# Substitutions in a minibinder against a nucleotide modification associated domain-containing protein

The target is a nucleotide modification associated domain-containing protein from Bacillales.

Target sequence: MKNLLIKYISRGDNHVDPNFTFLTYGDSGSRASQISNTVEPGSYVFFHTSFDRKAYITAYFYVEKILNKNDNSAEIRTLNTDSKVDDVIILGSRERSKILTSPLPFDRTLAGQLTSLKIAEDRFKGNLTELQVISNSTRSHRRLSNTDTDFLLKQCLNRG

Starting binder sequence: MSTKEKVEKYFEKVANLFFEIQDENKDASLIAKYQEPYDKLADKLASKKMKDKKILKNLKKLYKHLEKDVKIIKAGGGVSSASSLSDLDLDEN

The predicted pose of the binder on its target:
Amino acid sequence: MKNLLIKYISRGDNHVDPNFTFLTYGDSGSRASQISNTVEPGSYVFFHTSFDRKAYITAYFYVEKILNKNDNSAEIRTLNTDSKVDDVIILGSRERSKILTSPLPFDRTLAGQLTSLKIAEDRFKGNLTELQVISNSTRSHRRLSNTDTDFLLKQCLNRG
Amino acid sequence: MSTKEKVEKYFEKVANLFFEIQDENKDASLIAKYQEPYDKLADKLASKKMKDKKILKNLKKLYKHLEKDVKIIKAGGGVSSASSLSDLDLDEN
């Protein structure tokens, strides 16, 4: 599996990552290693966050390039985004990436349809809220199967 | 680092192990085994029904058990050799 689902927090006033204007996303430490070991040019990376107590898919990158701090320092220095301080940076294709002006709800229904996430249905029947179940299942990066990726691409049609 | 910050860090450390086995666990039984106590600890943090230090102690134990099982699976072992979770104290007091 070469595609990822990535959770981000939209509340870092001093650090904008992912950057949806320049189509960059950076990570460090073990999360950077997960990207380096999984993602390649031609991969899809889907981003999700929460607002108003609900989770949403808000964008995806078609990965054009992956920069490593140790090998690509000259190109990294030309970046005008906060991700340039990270160990690994993903660059999204401007032509094949999509920023959703109508975010896709990442709810119990979508969670069940994304079978590579292995979110058991009975977890939604307990004391945790829908957002809490999804957040607890996606605290780290998650791999997406090709089937789930194709499904998400279809669900993102006409949303941005 | 505060205890609350350590708790959040350990939730992430466990989640990183879930990432490691995502391709390896074909019947999802290993994920289900660890996801249940993980969810219970997350609920107790959100509801404030358990002290942060106790949540952290349980998360460290959960991490240690999961790390061992991940090593066994990556070495080609079976889930039936997995460690017991009986040393977790999920009682609220």

All structures and binding outcomes here are predicted, not measured.

## 1. A15D/Y38I

The A15D/Y38I mutant is compared with the starting design, the initial reference, and its predicted binding is far worse. In the reference, binder A15 in helix 1 rests against target R139 and S140, while binder Y38 in helix 2 lies against target N136 and hydrogen-bonds to R139. The mutant cannot be placed reliably. Aspartate may be too large or too charged for the alanine site, and isoleucine cannot make tyrosine's hydrogen bond, but their effects cannot be separated.

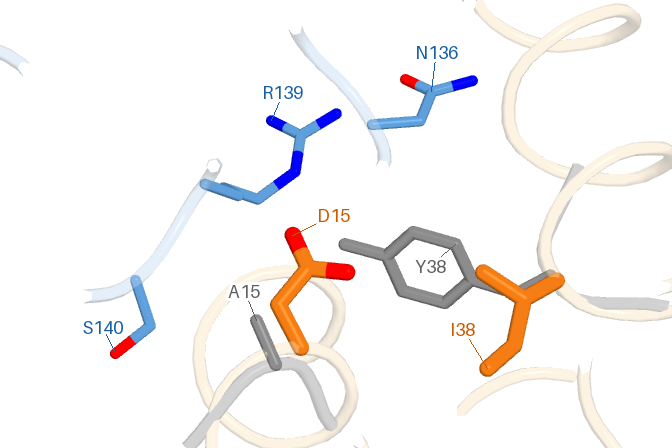
A15D/Y38I overlaid on the reference pose, with old side chains in gray, new ones in orange and target N136, R139 and S140 in blue. The close-ups each come from a single predicted structure, whose polar contacts are dashed; the text counts only contacts that most of the models share.

## 2. A15S/F18M/A46F

The sequence containing A15S/F18M/A46F is predicted to bind far more tightly and becomes the reference. In a shifted pose, the small hydroxyl of binder S15 hydrogen-bonds to target Q34 and S140. Binder F18 only grazes target R142, whereas its replacement, M18, bonds through its backbone to target R143. In helix 2, binder A46 scarcely reaches target Q132, but the phenylalanine ring covers both Q132 and L128. Added polar and hydrophobic contacts may both contribute, and no substitution can be credited alone.

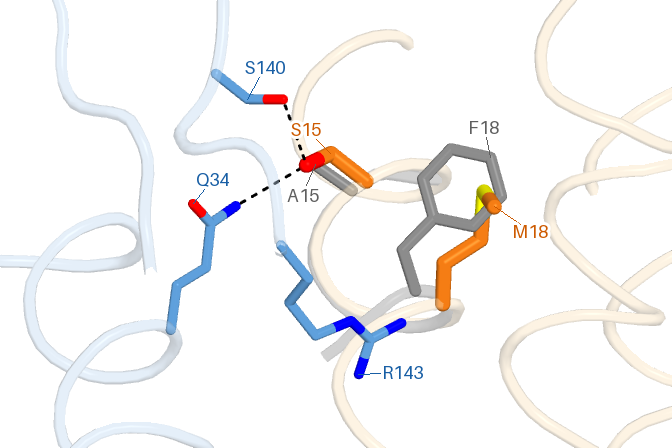
A15S/F18M beside target Q34, S140 and R143, with the old binder overlaid on the new pose.

## 3. F11Y/A28S/F46E

On this prediction, F11Y/A28S/F46E would make binding far weaker, so the reference stands. Binder Y11 keeps phenylalanine's contact with target R139, and binder position 28 trades a faint contact with target M1 for a hydrogen bond to K118. Binder E46 still meets target L128 and Q132, and now hydrogen-bonds to the latter. These bonds may not repay the cost of a charge beside leucine, or the lost backbone bonds from binder M18 and I21 to target R143.

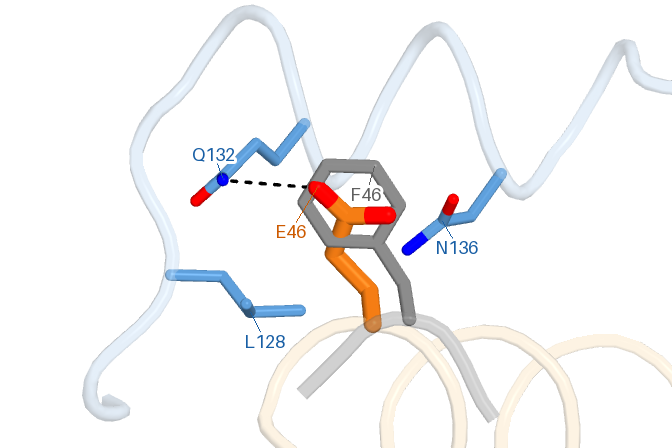
F46E beside target L128, Q132 and N136.

## 4. E36D/Y38Q

Relative to the reference, E36D/Y38Q is expected to bind better, and both helix 2 substitutions are carried forward. Binder E36 touches target A120 but lies close to the similarly charged D122. The shorter aspartate only brushes target A120 and R123, which may ease repulsion. Binder Y38 by now makes little contact, just skimming target S140, so a glutamine with no persistent partner probably sacrifices little. Either change could account for the gain.

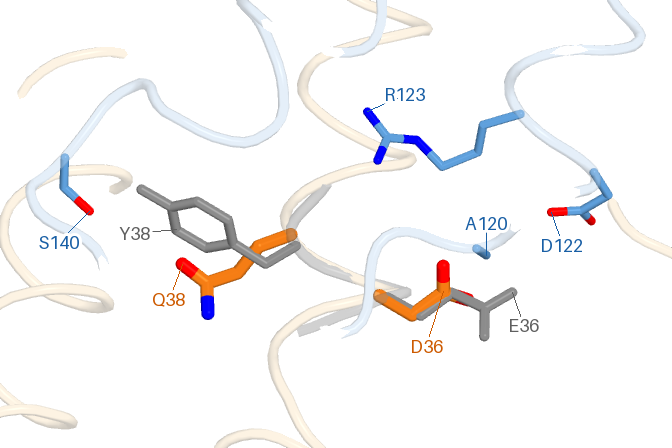
E36D/Y38Q beside target A120, D122, R123 and S140.

## 5. E8T/E20W/I31D

Set against the reference, E8T/E20W/I31D has worse predicted binding and is not retained. Binder position 8 loses its salt bridge to target R139, and position 20 its marginal contact with target N37. Binder I31 packs against target K118 and R143, whereas aspartate there pairs with target R31 in a different pose. The new salt bridge therefore belongs to another arrangement, which apparently does not compensate for the contacts surrendered.

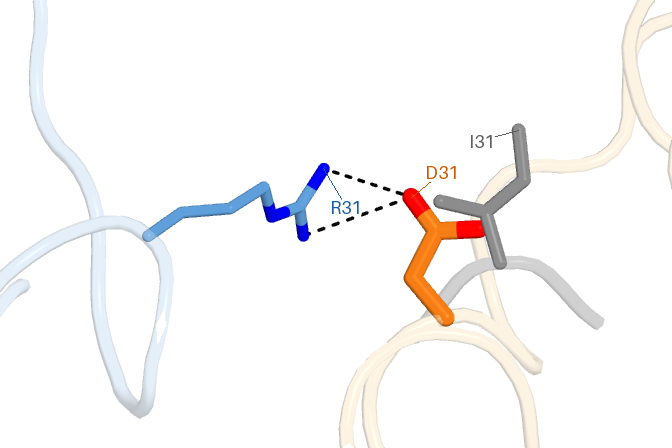
I31D beside target R31, with the old binder overlaid on the new pose.

## 6. D27Y

The sequence containing D27Y is predicted to bind far more loosely, leaving the reference unchanged. Binder D27, in helix 2, hydrogen-bonds to the backbone of target M1 and lies against target R143, forming a salt bridge. Tyrosine replaces this small acid with a bulky, hydroxyl-tipped ring. The mutant has no dependable pose, so its contacts cannot show which difference matters.

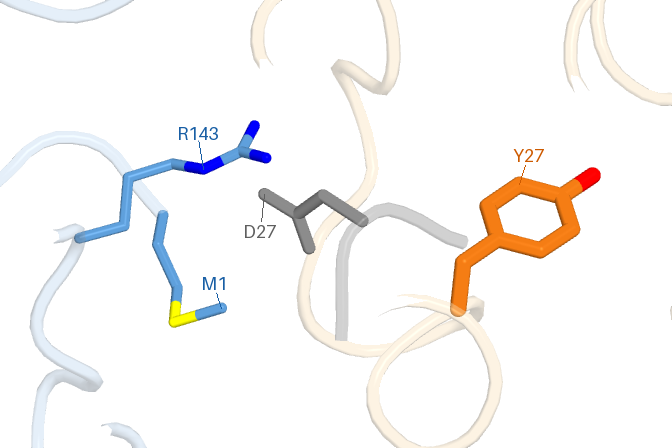
D27Y overlaid on the reference pose beside target M1 and R143.

## 7. K40H

As modelled, K40H would make binding far weaker, and it is discarded. Binder K40, in helix 2, lightly touches target D122 and R123, while histidine finds no lasting partner. The pose shifts, removing the backbone bond from binder M18 to target R143 and the packing of binder F19 against target T38, although other contacts form. Lysine's positive charge may complement target D122, but so faint a contact hardly explains so large a loss.

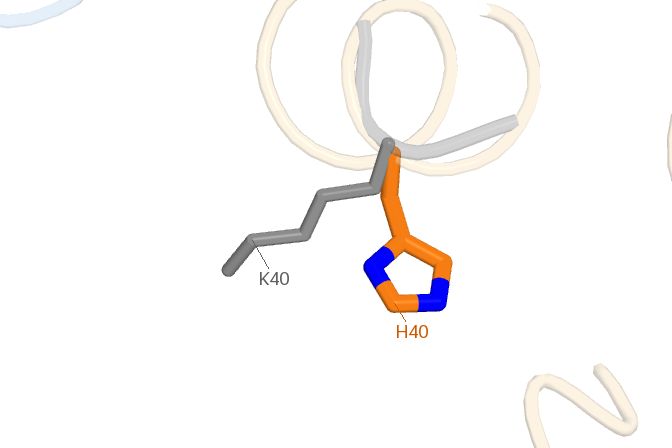
K40H, with the old binder overlaid on the new pose and no target residue near enough to draw.

## 8. N93D

Relative to the reference, N93D is expected to bind about the same and is not adopted. This is the binder's last residue, in a loop, and neither asparagine nor aspartate engages the target consistently. The added charge presumably lies too far away to matter.

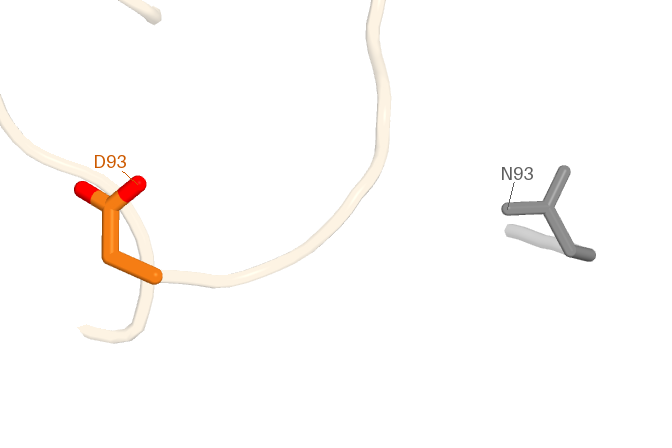
N93D, with the old binder overlaid on the new pose and no target residue within drawing range.

## 9. D27Y/N93D

The D27Y/N93D mutant is assessed against the reference, and its computed binding is far worse, so neither substitution is kept. The contacts of binder D27 with target M1 and R143 again give way to an uncertain placement. Since D27Y alone behaves similarly and N93D alone is neutral, the tyrosine is the likely cause.

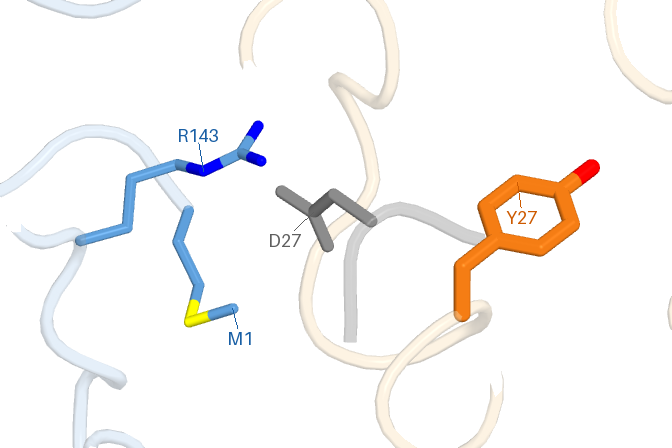
D27Y from the double mutant, overlaid on the reference pose beside target M1 and R143.

## 10. D27F

The sequence containing D27F is predicted to bind more tightly and becomes the reference. Phenylalanine gives up aspartate's hydrogen bond and salt bridge, and instead packs against target M1 and R143. An aromatic ring suits both methionine and the flat face of arginine. Nearby, binder E24 gains contact with target M1, and binder F19 takes over from M18 in making a backbone bond to target R143.

The tyrosine outcome thus cannot be blamed simply on losing the charge or adding a ring. Tyrosine differs only by its hydroxyl, which may be crowded or buried without a partner here.

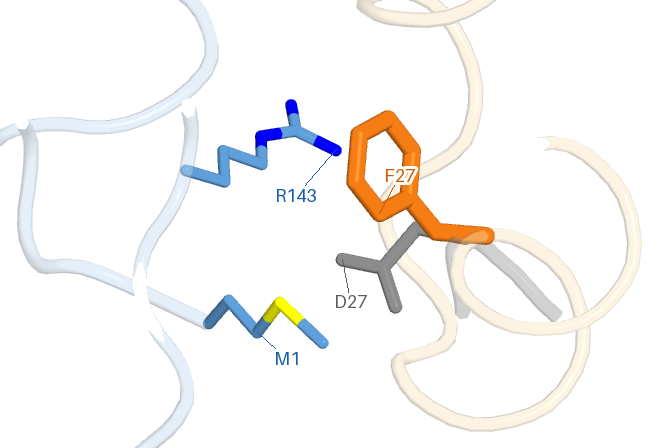
D27F beside target M1 and R143.

## 11. F19I/F27M/F46K

On this prediction, F19I/F27M/F46K would make binding far weaker, and all three phenylalanines stay. Binder F19, in helix 1, nestles among target L4, Q34, H141 and R143. The binder's F27 covers target M1 and R143, and its F46 covers target L128 and Q132. With these rings replaced, no credible pose emerges. Lost aromatic packing and a charge beside target L128 are plausible causes, though their shares are unknown.

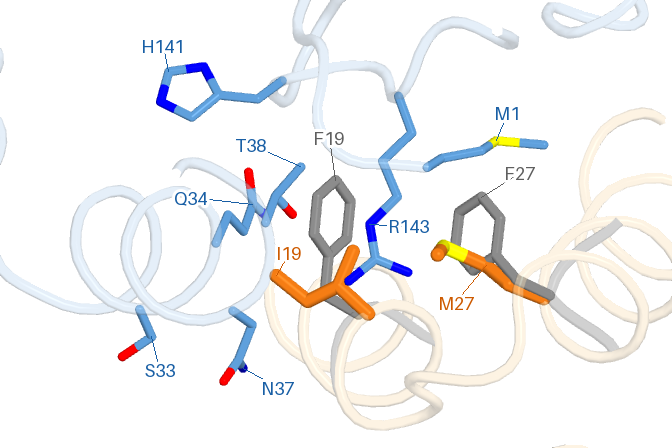
F19I/F27M overlaid on the reference pose, with target residues including M1, Q34, H141 and R143.

## 12. F11V/Q35F

Relative to the reference, F11V/Q35F is expected to bind far worse and is dropped. Binder F11 lies against target R139, which the shorter valine hardly reaches. At binder position 35, phenylalanine preserves glutamine's packing against target R142 but cannot reproduce its hydrogen bond. Binder D39 also loses hold of target S137, while binder E12 gains bonds to target Q34 and S140. Both substitutions weaken an arginine contact, and either may be responsible.

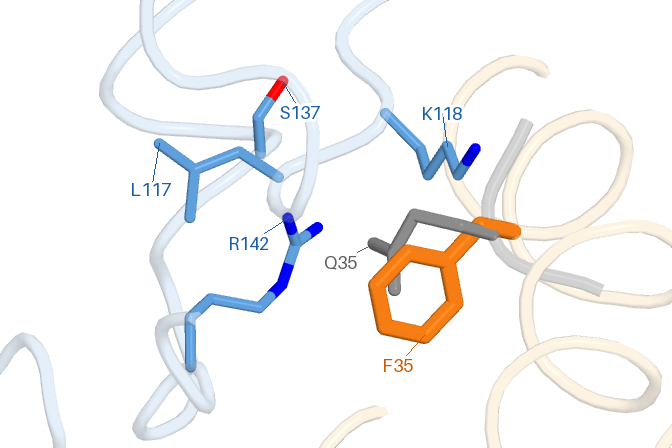
Q35F beside target L117, K118, S137 and R142.

## 13. Q22E/D43E

Compared with the reference, Q22E/D43E has far worse modelled binding and is not carried forward. Binder Q22, in the loop between helices 1 and 2, hydrogen-bonds to the backbone of target N37. Glutamate, which lacks the amide donor, only grazes that region. Binder D43 forms a salt bridge with target R123, bonds to N136 and touches L128, and the longer glutamate keeps only the last contact. Binder D39 loses its own bridge to target R123 too. Side-chain length therefore seems to matter at position 43, although Q22E may share the blame.

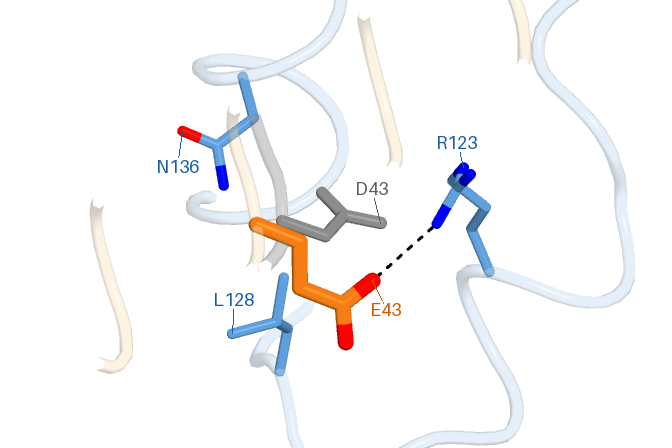
D43E beside target R123, L128 and N136.

## 14. I31V

The sequence containing I31V is predicted to bind about as tightly as the reference, which keeps isoleucine. Both branched hydrophobic side chains pack from helix 2 against target K118, suggesting that isoleucine's extra carbon adds little.

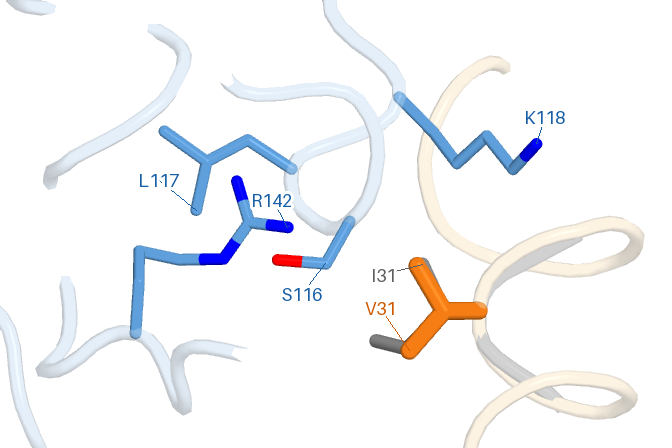
I31V beside target S116, L117, K118 and R142.

## 15. E20D/D43P/K49R

As computed, E20D/D43P/K49R would make binding far weaker, so the reference is retained. The mutant has no trustworthy pose. Binder E20 and K49 only skim target N37 and N127, respectively, whereas binder D43 engages target R123, L128 and N136. Proline removes that carboxylate and may distort helix 2, making it the likeliest cause, although it is not tested alone.

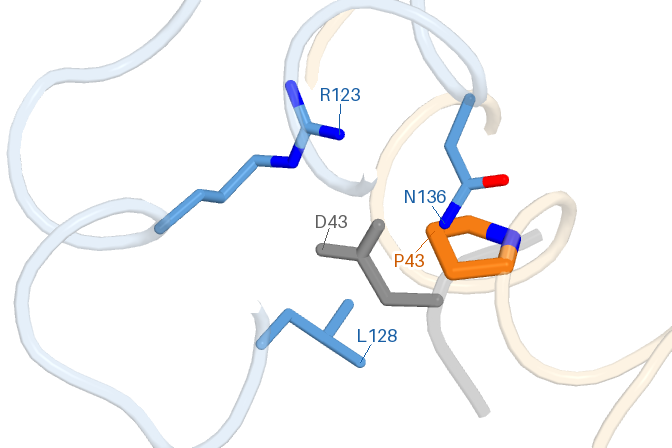
D43P overlaid on the reference pose beside target R123, L128 and N136.

## The final design and the target's preferences

The best design is mutant 10, which carries A15S/F18M/D27F/E36D/Y38Q/A46F and is predicted to bind far better than the starting design, with a confidently modelled interface.

Final binder sequence: MSTKEKVEKYFEKVSNLMFEIQDENKFASLIAKYQDPQDKLADKLFSKKMKDKKILKNLKKLYKHLEKDVKIIKAGGGVSSASSLSDLDLDEN

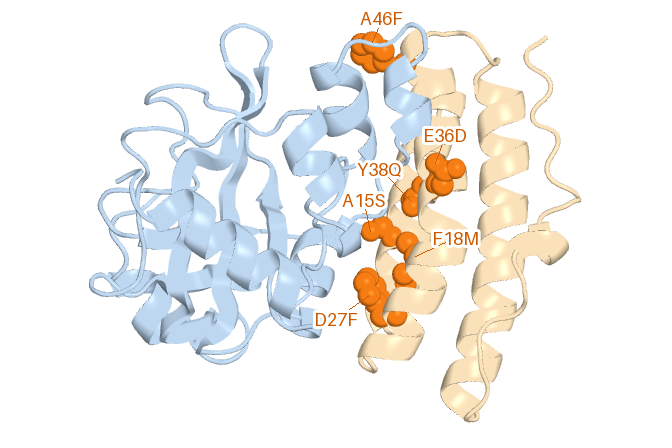
The final complex, with the target in pale blue, the binder in pale orange and side chains that differ from the start as orange spheres.

The predictions favor an interface carried by helices 1 and 2, with phenylalanine at binder positions 11, 19, 27 and 46. These rings meet target R139, the L4/Q34/H141/R143 patch, M1/R143 and L128/Q132, respectively, although only position 27 is tested in isolation. Binder position 31 accepts isoleucine or valine against target K118.

Around this packing, the favored design matches charges: binder E8 with target R139, binder D39 and D43 with target R123, and binder K40 with target D122, now as a salt bridge. Hydrogen bonds come from a small serine at binder position 15, facing target Q34 and S140, and from glutamines at binder positions 22 and 35, facing target N37 and R142.

The predictions most directly disfavor tyrosine at binder position 27 and histidine at 40. Combined substitutions also suggest avoiding the loss of the aromatic rings, a charge at binder positions 15, 22, 31 or 46, a longer acid at 36 or 43, and proline within helix 2.